The target is the bacterial nucleoid-associated protein KsCSTR_22120.

Target sequence: MKGFGNMTEMMKQMQKQAQKMQKQMEDAQRDLKERVIEATSGGGMITVHMNGKQEILSIKIDPEVVDPEDVQMLEDLILSAVSQALKKSQELYQSEMGKFTGGLNIPGMQGMFGG

Starting minibinder sequence: SKEIIERLFEELIDIIKEFAEESEKYKDLMENLLPIIEEIYEQFKNGEISYKEAYDKVKEEMENIEDSIDPDEAHYKMLIGNARALMYFLKRAM

The two are predicted to dock like this:
Amino acid sequence: MKGFGNMTEMMKQMQKQAQKMQKQMEDAQRDLKERVIEATSGGGMITVHMNGKQEILSIKIDPEVVDPEDVQMLEDLILSAVSQALKKSQELYQSEMGKFTGGLNIPGMQGMFGG
Amino acid sequence: SKEIIERLFEELIDIIKEFAEESEKYKDLMENLLPIIEEIYEQFKNGEISYKEAYDKVKEEMENIEDSIDPDEAHYKMLIGNARALMYFLKRAM
Repeated sequence: MKGFGNMTEMMKQMQKQAQKMQKQMEDAQRDLKERVIEATSGGGMITVHMNGKQEILSIKIDPEVVDPEDVQMLEDLILSAVSQALKKSQELYQSEMGKFTGGLNIPGMQGMFGG
Repeated sequence: SKEIIERLFEELIDIIKEFAEESEKYKDLMENLLPIIEEIYEQFKNGEISYKEAYDKVKEEMENIEDSIDPDEAHYKMLIGNARALMYFLKRAM
């Protein structure tokens, strides 16, 4: 039975690749925290900065959009900018983390599936 | 200023395009709205309509879709917030 020794070595390689992938995922998540996206609303009068981990870093408001007699407009613009930032952050996260969920590249494994 | 209003129009158009692309439920509604808003913007940008006329047209189109969309839909919240700001600055300029 030539294959059982190869099975043990394949298991070692699978564990090694899983550990490498886990490290790469941790590095990517750390890098995402440092990546800043920007979303605006109100013609640029509201600016939200958020990182790739969906943490709000800052909100900048141009005084031109601040009207005490129309607070709902300000609320709506902030909601719009935050919602856009969340969407961009989620897309960035999925783009960077999708490579870890969509691929198993473990040496020797493809031959065992028969094709 | 007119520059702020133009940026708000462009933002509204982008939001409508994104809404059409990402919502199967509201795709047809947004695809019908888009050319209407684009025409209003072109007429405004070319000076063919006044600030008041642009305000009235945008207000009418927002009212036309209001009952057709779940008010808690996230893309609608972005759309209406941007449209409210657009109408605010159009009204100030009237």

All structures and binding effects described here are computed rather than measured.

## Design 1: position 7

With R to P at position 7 of the binder, interaction with the target is predicted to be about the same. R7, in helix 1, hydrogen-bonds to the backbone of target G43, whereas proline only grazes that residue, so the bond appears dispensable. The starting design remains the reference, the best so far and the basis for the next replacement.

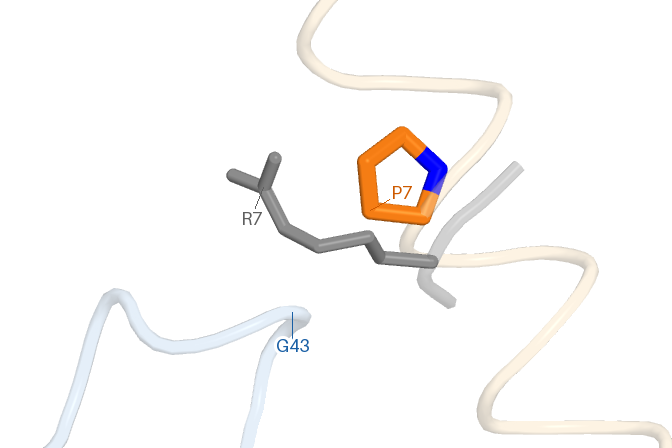
R to P at position 7 near target G43, with the old side chain gray, the new one orange and the target blue. Each close-up shows one of several predicted models, with close polar atoms joined by dashes; the description keeps to bonds found in a majority of the models.

## Design 2: positions 85 and 88

Modelling A to V at position 85 with Y to H at position 88 suggests poorer binding. In the reference's helix 4, A85 rests against target M73 and L77, while Y88 lies against target M73 and D67 and hydrogen-bonds to the latter. The variant cannot be placed reliably on the target, and the two effects cannot be separated.

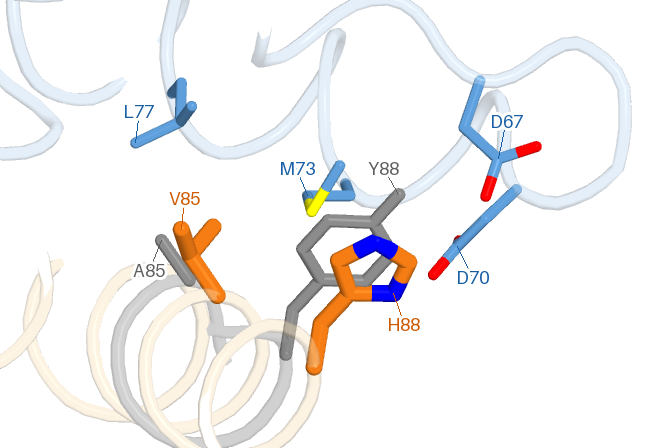
Y to H at position 88 and A to V at position 85, with target D67, D70, M73 and L77.

## Design 3: positions 7 and 84

Relative to the reference, R to L at position 7 with R to Y at position 84 is expected to bind far worse. The arginines provide a hydrogen bond to target G43 and a salt bridge to target D76, respectively, and no dependable complex emerges without them. Since position 7 tolerates proline, position 84 is the likelier cause, though this is unproven.

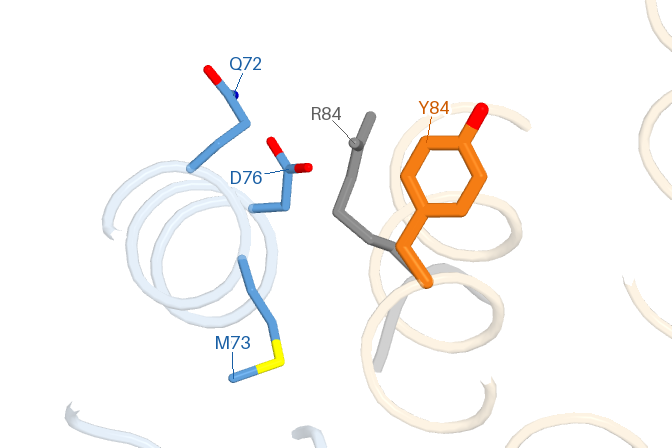
R to Y at position 84, with target Q72, M73 and D76.

## Design 4: positions 22 and 84

With E to R at position 22 and R to V at position 84, interaction is predicted to be strongly disfavoured. The replacements remove the salt-bridge partners of target K87 and D76, and the binder's placement becomes uncertain. Arginine might also repel target K87, but either replacement could be responsible.

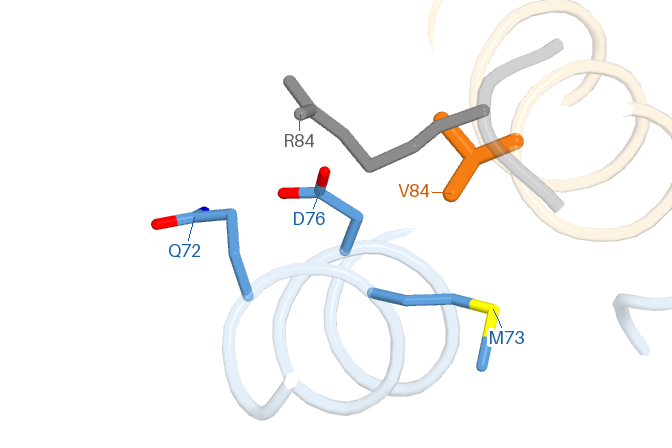
R to V at position 84, with target Q72, M73 and D76.

## Design 5: positions 82 and 88

Modelling N to T at position 82 with Y to L at position 88 suggests much better binding, and this design becomes the reference. T82 keeps the asparagine's light contact with target L77 but not with G42. L88 gives up the hydrogen bond to target D67 and only brushes D67 and M73.

Elsewhere, binder F89 gains packing against target V65, while binder M78, R84 and A85 lose their respective interactions with target Q84, D76 and M73. These contacts do not readily explain the gain, and neither replacement can be credited alone.

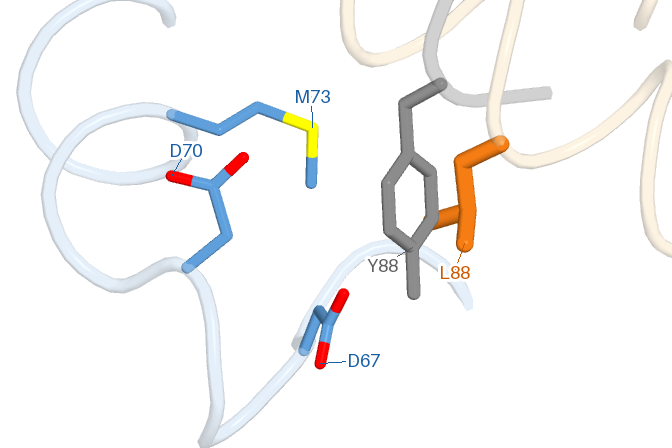
Y to L at position 88, with target D67, D70 and M73.

## Design 6: position 8

Against the new reference, L to K at position 8 is expected to bind far worse. L8 lies against G42 and G43 in a target loop, where the absence of side chains lets it approach the backbone. The lysine variant has no reliable placement, plausibly because burying a charge there is costly.

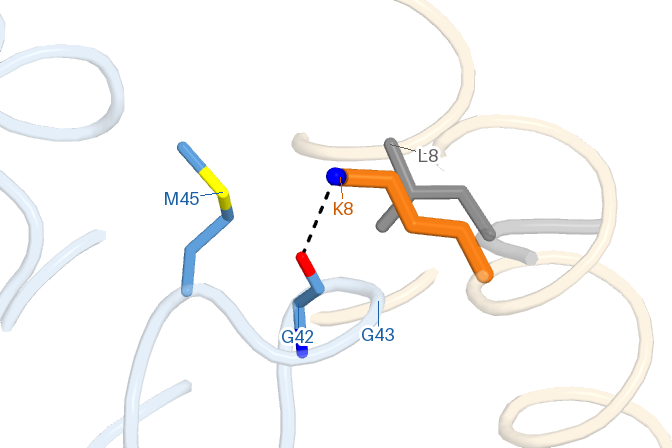
L to K at position 8, with target G42, G43 and M45.

## Design 7: positions 7 and 8

With R to K at position 7 and L to A at position 8, predicted interaction is strongly disfavoured. K7 keeps contact with target G43 and adds G44, but A8 loses target G42 and hardly reaches G43. Binder F89 also loses its packing against target E64 and V65. Alanine may be too short to cover the loop.

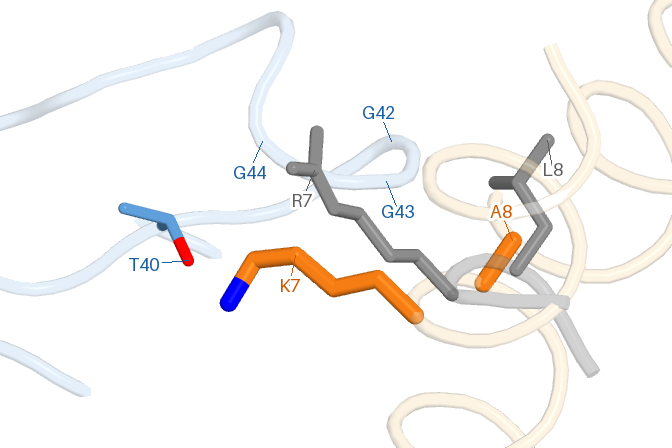
R to K at position 7 and L to A at position 8, with target T40, G42, G43 and G44.

## Design 8: positions 8 and 74

Modelling L to F at position 8 with A to G at position 74 suggests much poorer binding. F8 still meets target G42 and G43, and position 74 stays in marginal contact with target L79. Binder A85 gains target M73 as binder F89 loses target V65. These modest shifts leave the loss unexplained, although the ring's bulk or glycine's flexibility could contribute.

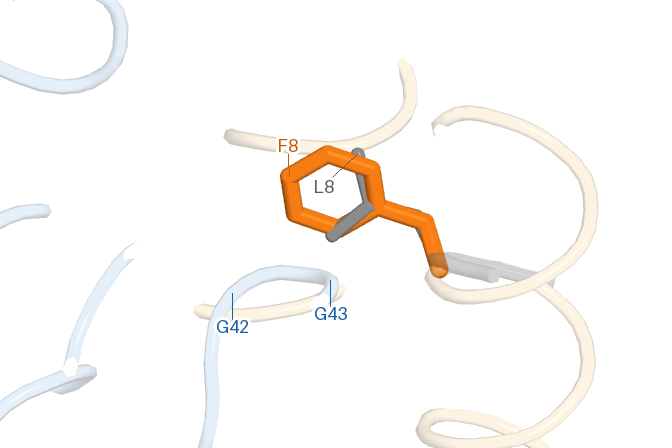
L to F at position 8, with target G42 and G43.

## Design 9: positions 11 and 22

Relative to the reference, E to Y at position 11 with E to D at position 22 is expected to bind far worse. E11 rests on target S41 and hydrogen-bonds to the backbone of G42 and G43, while binder E22 pairs with target K87. The variant yields no trustworthy complex. Tyrosine may fit the loop poorly, and the shorter aspartate may reach the lysine less easily.

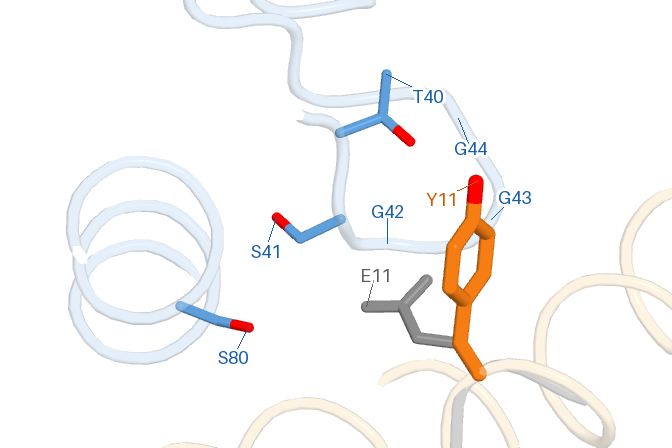
E to Y at position 11, laid onto the reference pose, with target T40 to G44 and S80.

## Design 10: position 11

With E to L at position 11 alone, interaction is predicted to be strongly disfavoured. Leucine's side chain cannot reproduce the hydrogen bonds to target G42 and G43, and the binder has no convincing placement. A carboxylate suits exposed backbone NH groups, so E11 probably anchors helix 1 to this loop.

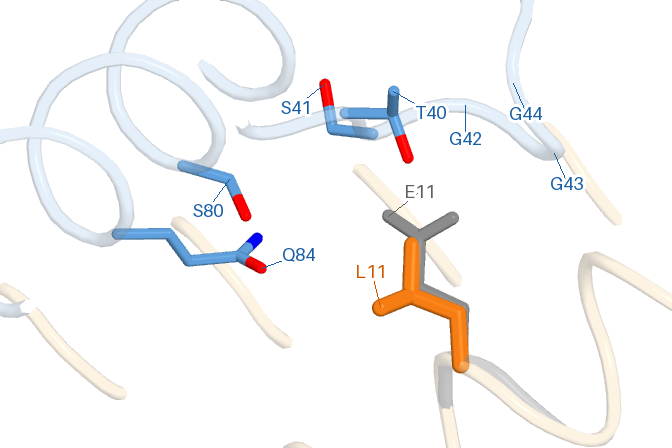
E to L at position 11, laid onto the reference pose, with target T40 to G44, S80 and Q84.

## Design 11: positions 7 and 18

Modelling R to K at position 7 with E to M at position 18 suggests essentially unchanged binding, so the reference stands. K7 preserves the packing against target G43, while M18 gives up an apparently expendable salt bridge to target K87. Tolerance of lysine here points to the alanine as the likelier problem in design 7.

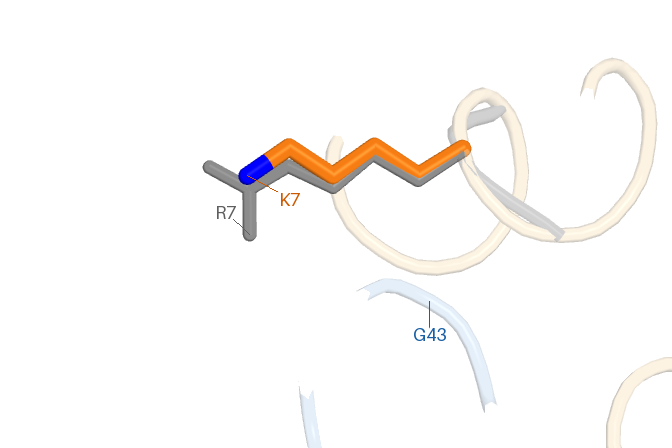
R to K at position 7, with target G43.

## Design 12: positions 18 and 81

Compared with the reference, E to Y at position 18 with G to I at position 81 is expected to bind far worse. Target K87 loses a salt-bridge partner, but design 11 tolerates that. Binder G81 lightly touches target M73, D76 and L77, so isoleucine may crowd the target helix. No reliable complex is available to confirm this.

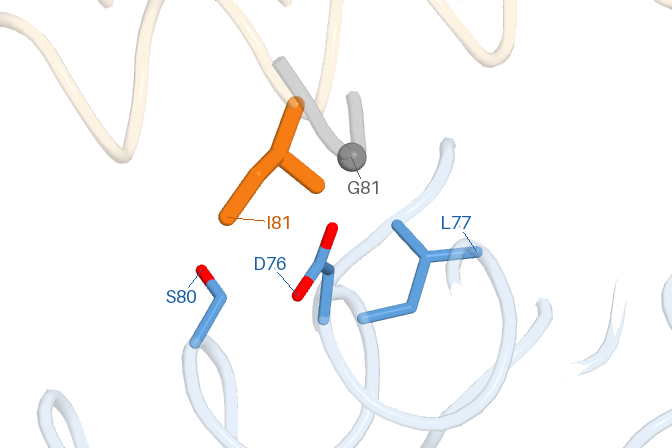
G to I at position 81, with target D76, L77 and S80.

## Design 13: positions 36 and 88

With I to A at position 36 and L to M at position 88, predicted interaction is largely unaffected, and neither replacement is kept. Position 36, in helix 2, makes no consistent target contact before or after. M88 packs against target V65 and M73, where leucine only skims D67 and M73, but closer contact brings this pair no evident advantage.

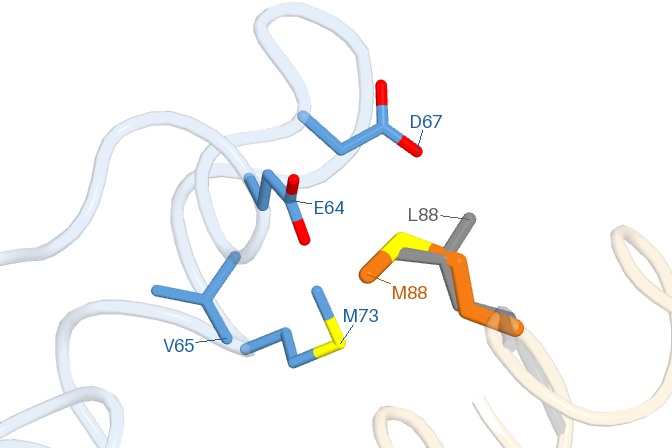
L to M at position 88, with target E64, V65, D67 and M73.

## Design 14: position 7

Modelling R to H at position 7 suggests poorer binding. Both side chains lie against target G43, so the contacts do not explain the decline. Loss of positive charge is also an insufficient explanation, since proline is tolerated in the starting design.

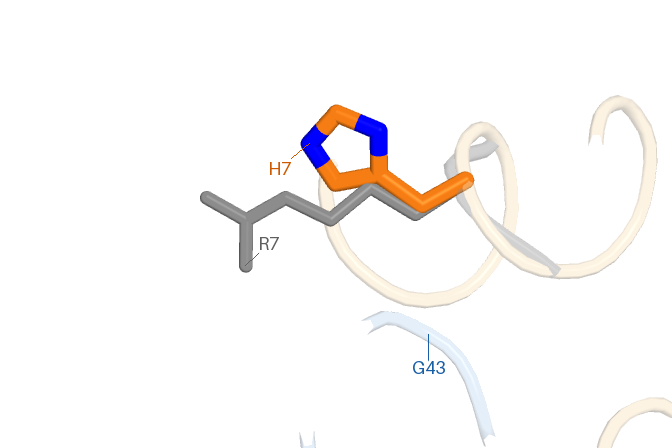
R to H at position 7, with target G43.

## Design 15: position 80

Relative to the reference, I to R at position 80 is expected to bind better, and the replacement is carried forward as the new reference. Isoleucine scarcely reaches target D76, whereas arginine forms a salt bridge with it and packs against target Q72. Binder R84 also gains a hydrogen bond to Q72. A long, positive side chain appears to complement this acidic part of the target helix.

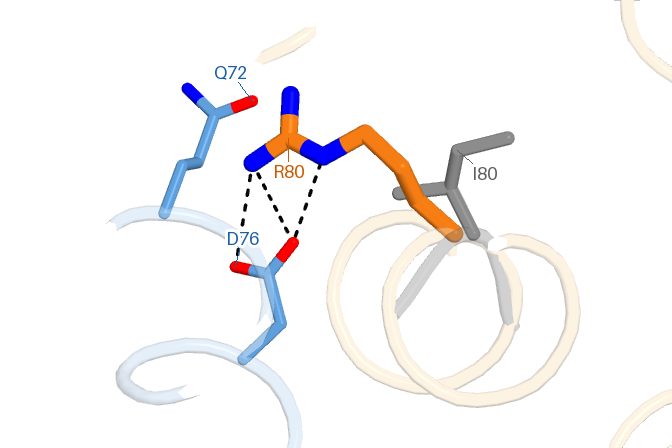
I to R at position 80, with target Q72 and D76.

## Design 16: position 81

With G to F at position 81, interaction is predicted to be strongly disfavoured. Glycine sits next to target M73, D76 and L77, and the variant cannot be positioned with confidence. This single replacement supports the inference from design 12 that the two helices leave little room for a large side chain.

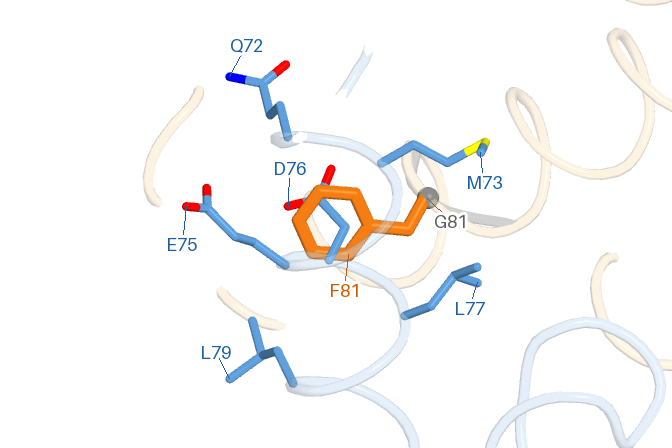
G to F at position 81, laid onto the reference pose, with target Q72, M73, E75, D76, L77 and L79.

## Design 17: position 11

Modelling E to T at position 11 suggests poorer binding. Glutamate's contacts with target S41, G42 and G43 disappear, and threonine makes no lasting ones of its own. Polarity alone seems insufficient, and the loop probably calls for glutamate's reach, its charge or both.

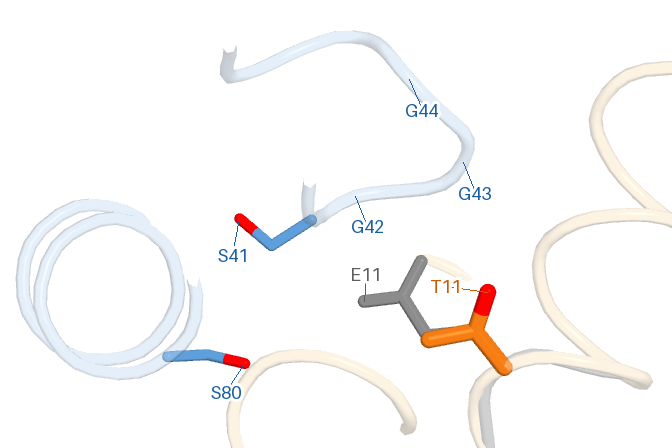
E to T at position 11, with target S41 to G44 and S80.

## Design 18: positions 77 and 80

Against the reference, K to V at position 77 with R to K at position 80 is expected to bind worse. V77 keeps contact with target L79 and adds D76. K80 retains the salt bridge to target D76 but loses the packing against Q72. Binder R84 and R7 lose their respective interactions with target Q72 and G43, while binder M78 gains target Q84. Losing the hold on Q72 may matter, but the replacements are not tested separately.

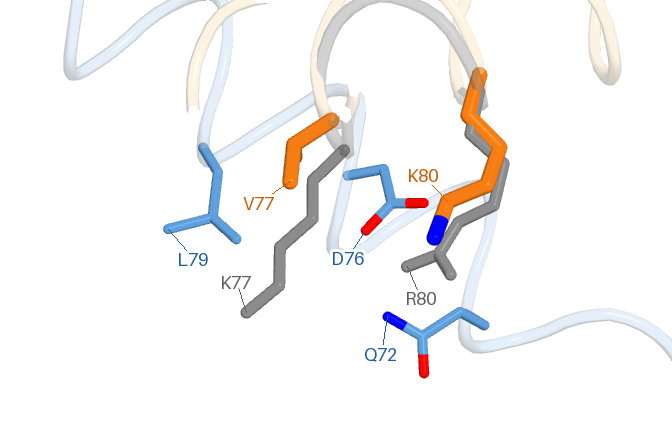
K to V at position 77 and R to K at position 80, with target Q72, D76 and L79.

## What the target wants

Design 15 is the best overall, with much better predicted binding than the start and a confidently modelled interface. It carries N to T at position 82, Y to L at position 88 and I to R at position 80.

Final sequence: SKEIIERLFEELIDIIKEFAEESEKYKDLMENLLPIIEEIYEQFKNGEISYKEAYDKVKEEMENIEDSIDPDEAHYKMLRGTARALMLFLKRAM

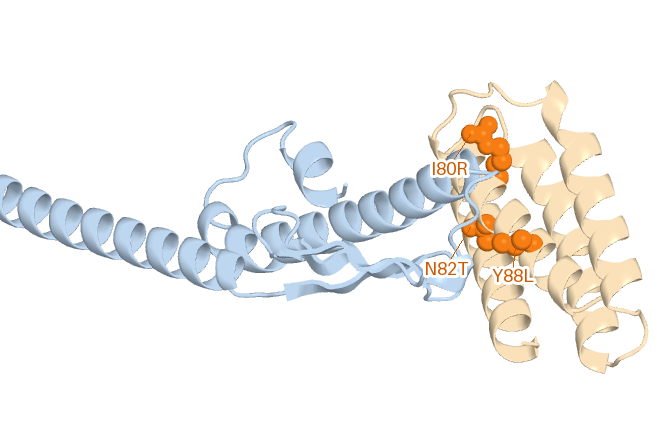
The final complex, with the target pale blue, the binder pale orange and side chains that differ from the start as orange spheres.

On binder helix 1, the predictions favour a medium-sized hydrophobic leucine at position 8 and a hydrogen-bonding glutamate at position 11, both against the target's glycine-rich loop. Position 7 is more permissive, although histidine fares worse. Binder E18 and E22 pair with target K87, and E18 appears replaceable.

On helix 4, they favour glycine at position 81 flanked by long, positive side chains. In the final model, R80 pairs with target D76, and R84 pairs with target D70 and hydrogen-bonds to Q72. Nonpolar A85, L88 and F89 meet target L77, M73 and M45, respectively, with the gain from T82 and L88 predicted only as a pair.

The predictions argue against a positive charge at position 8, loss of the glutamate at position 11 and bulk at position 81. Paired replacements also suggest caution in resizing binder L8 or removing binder R84.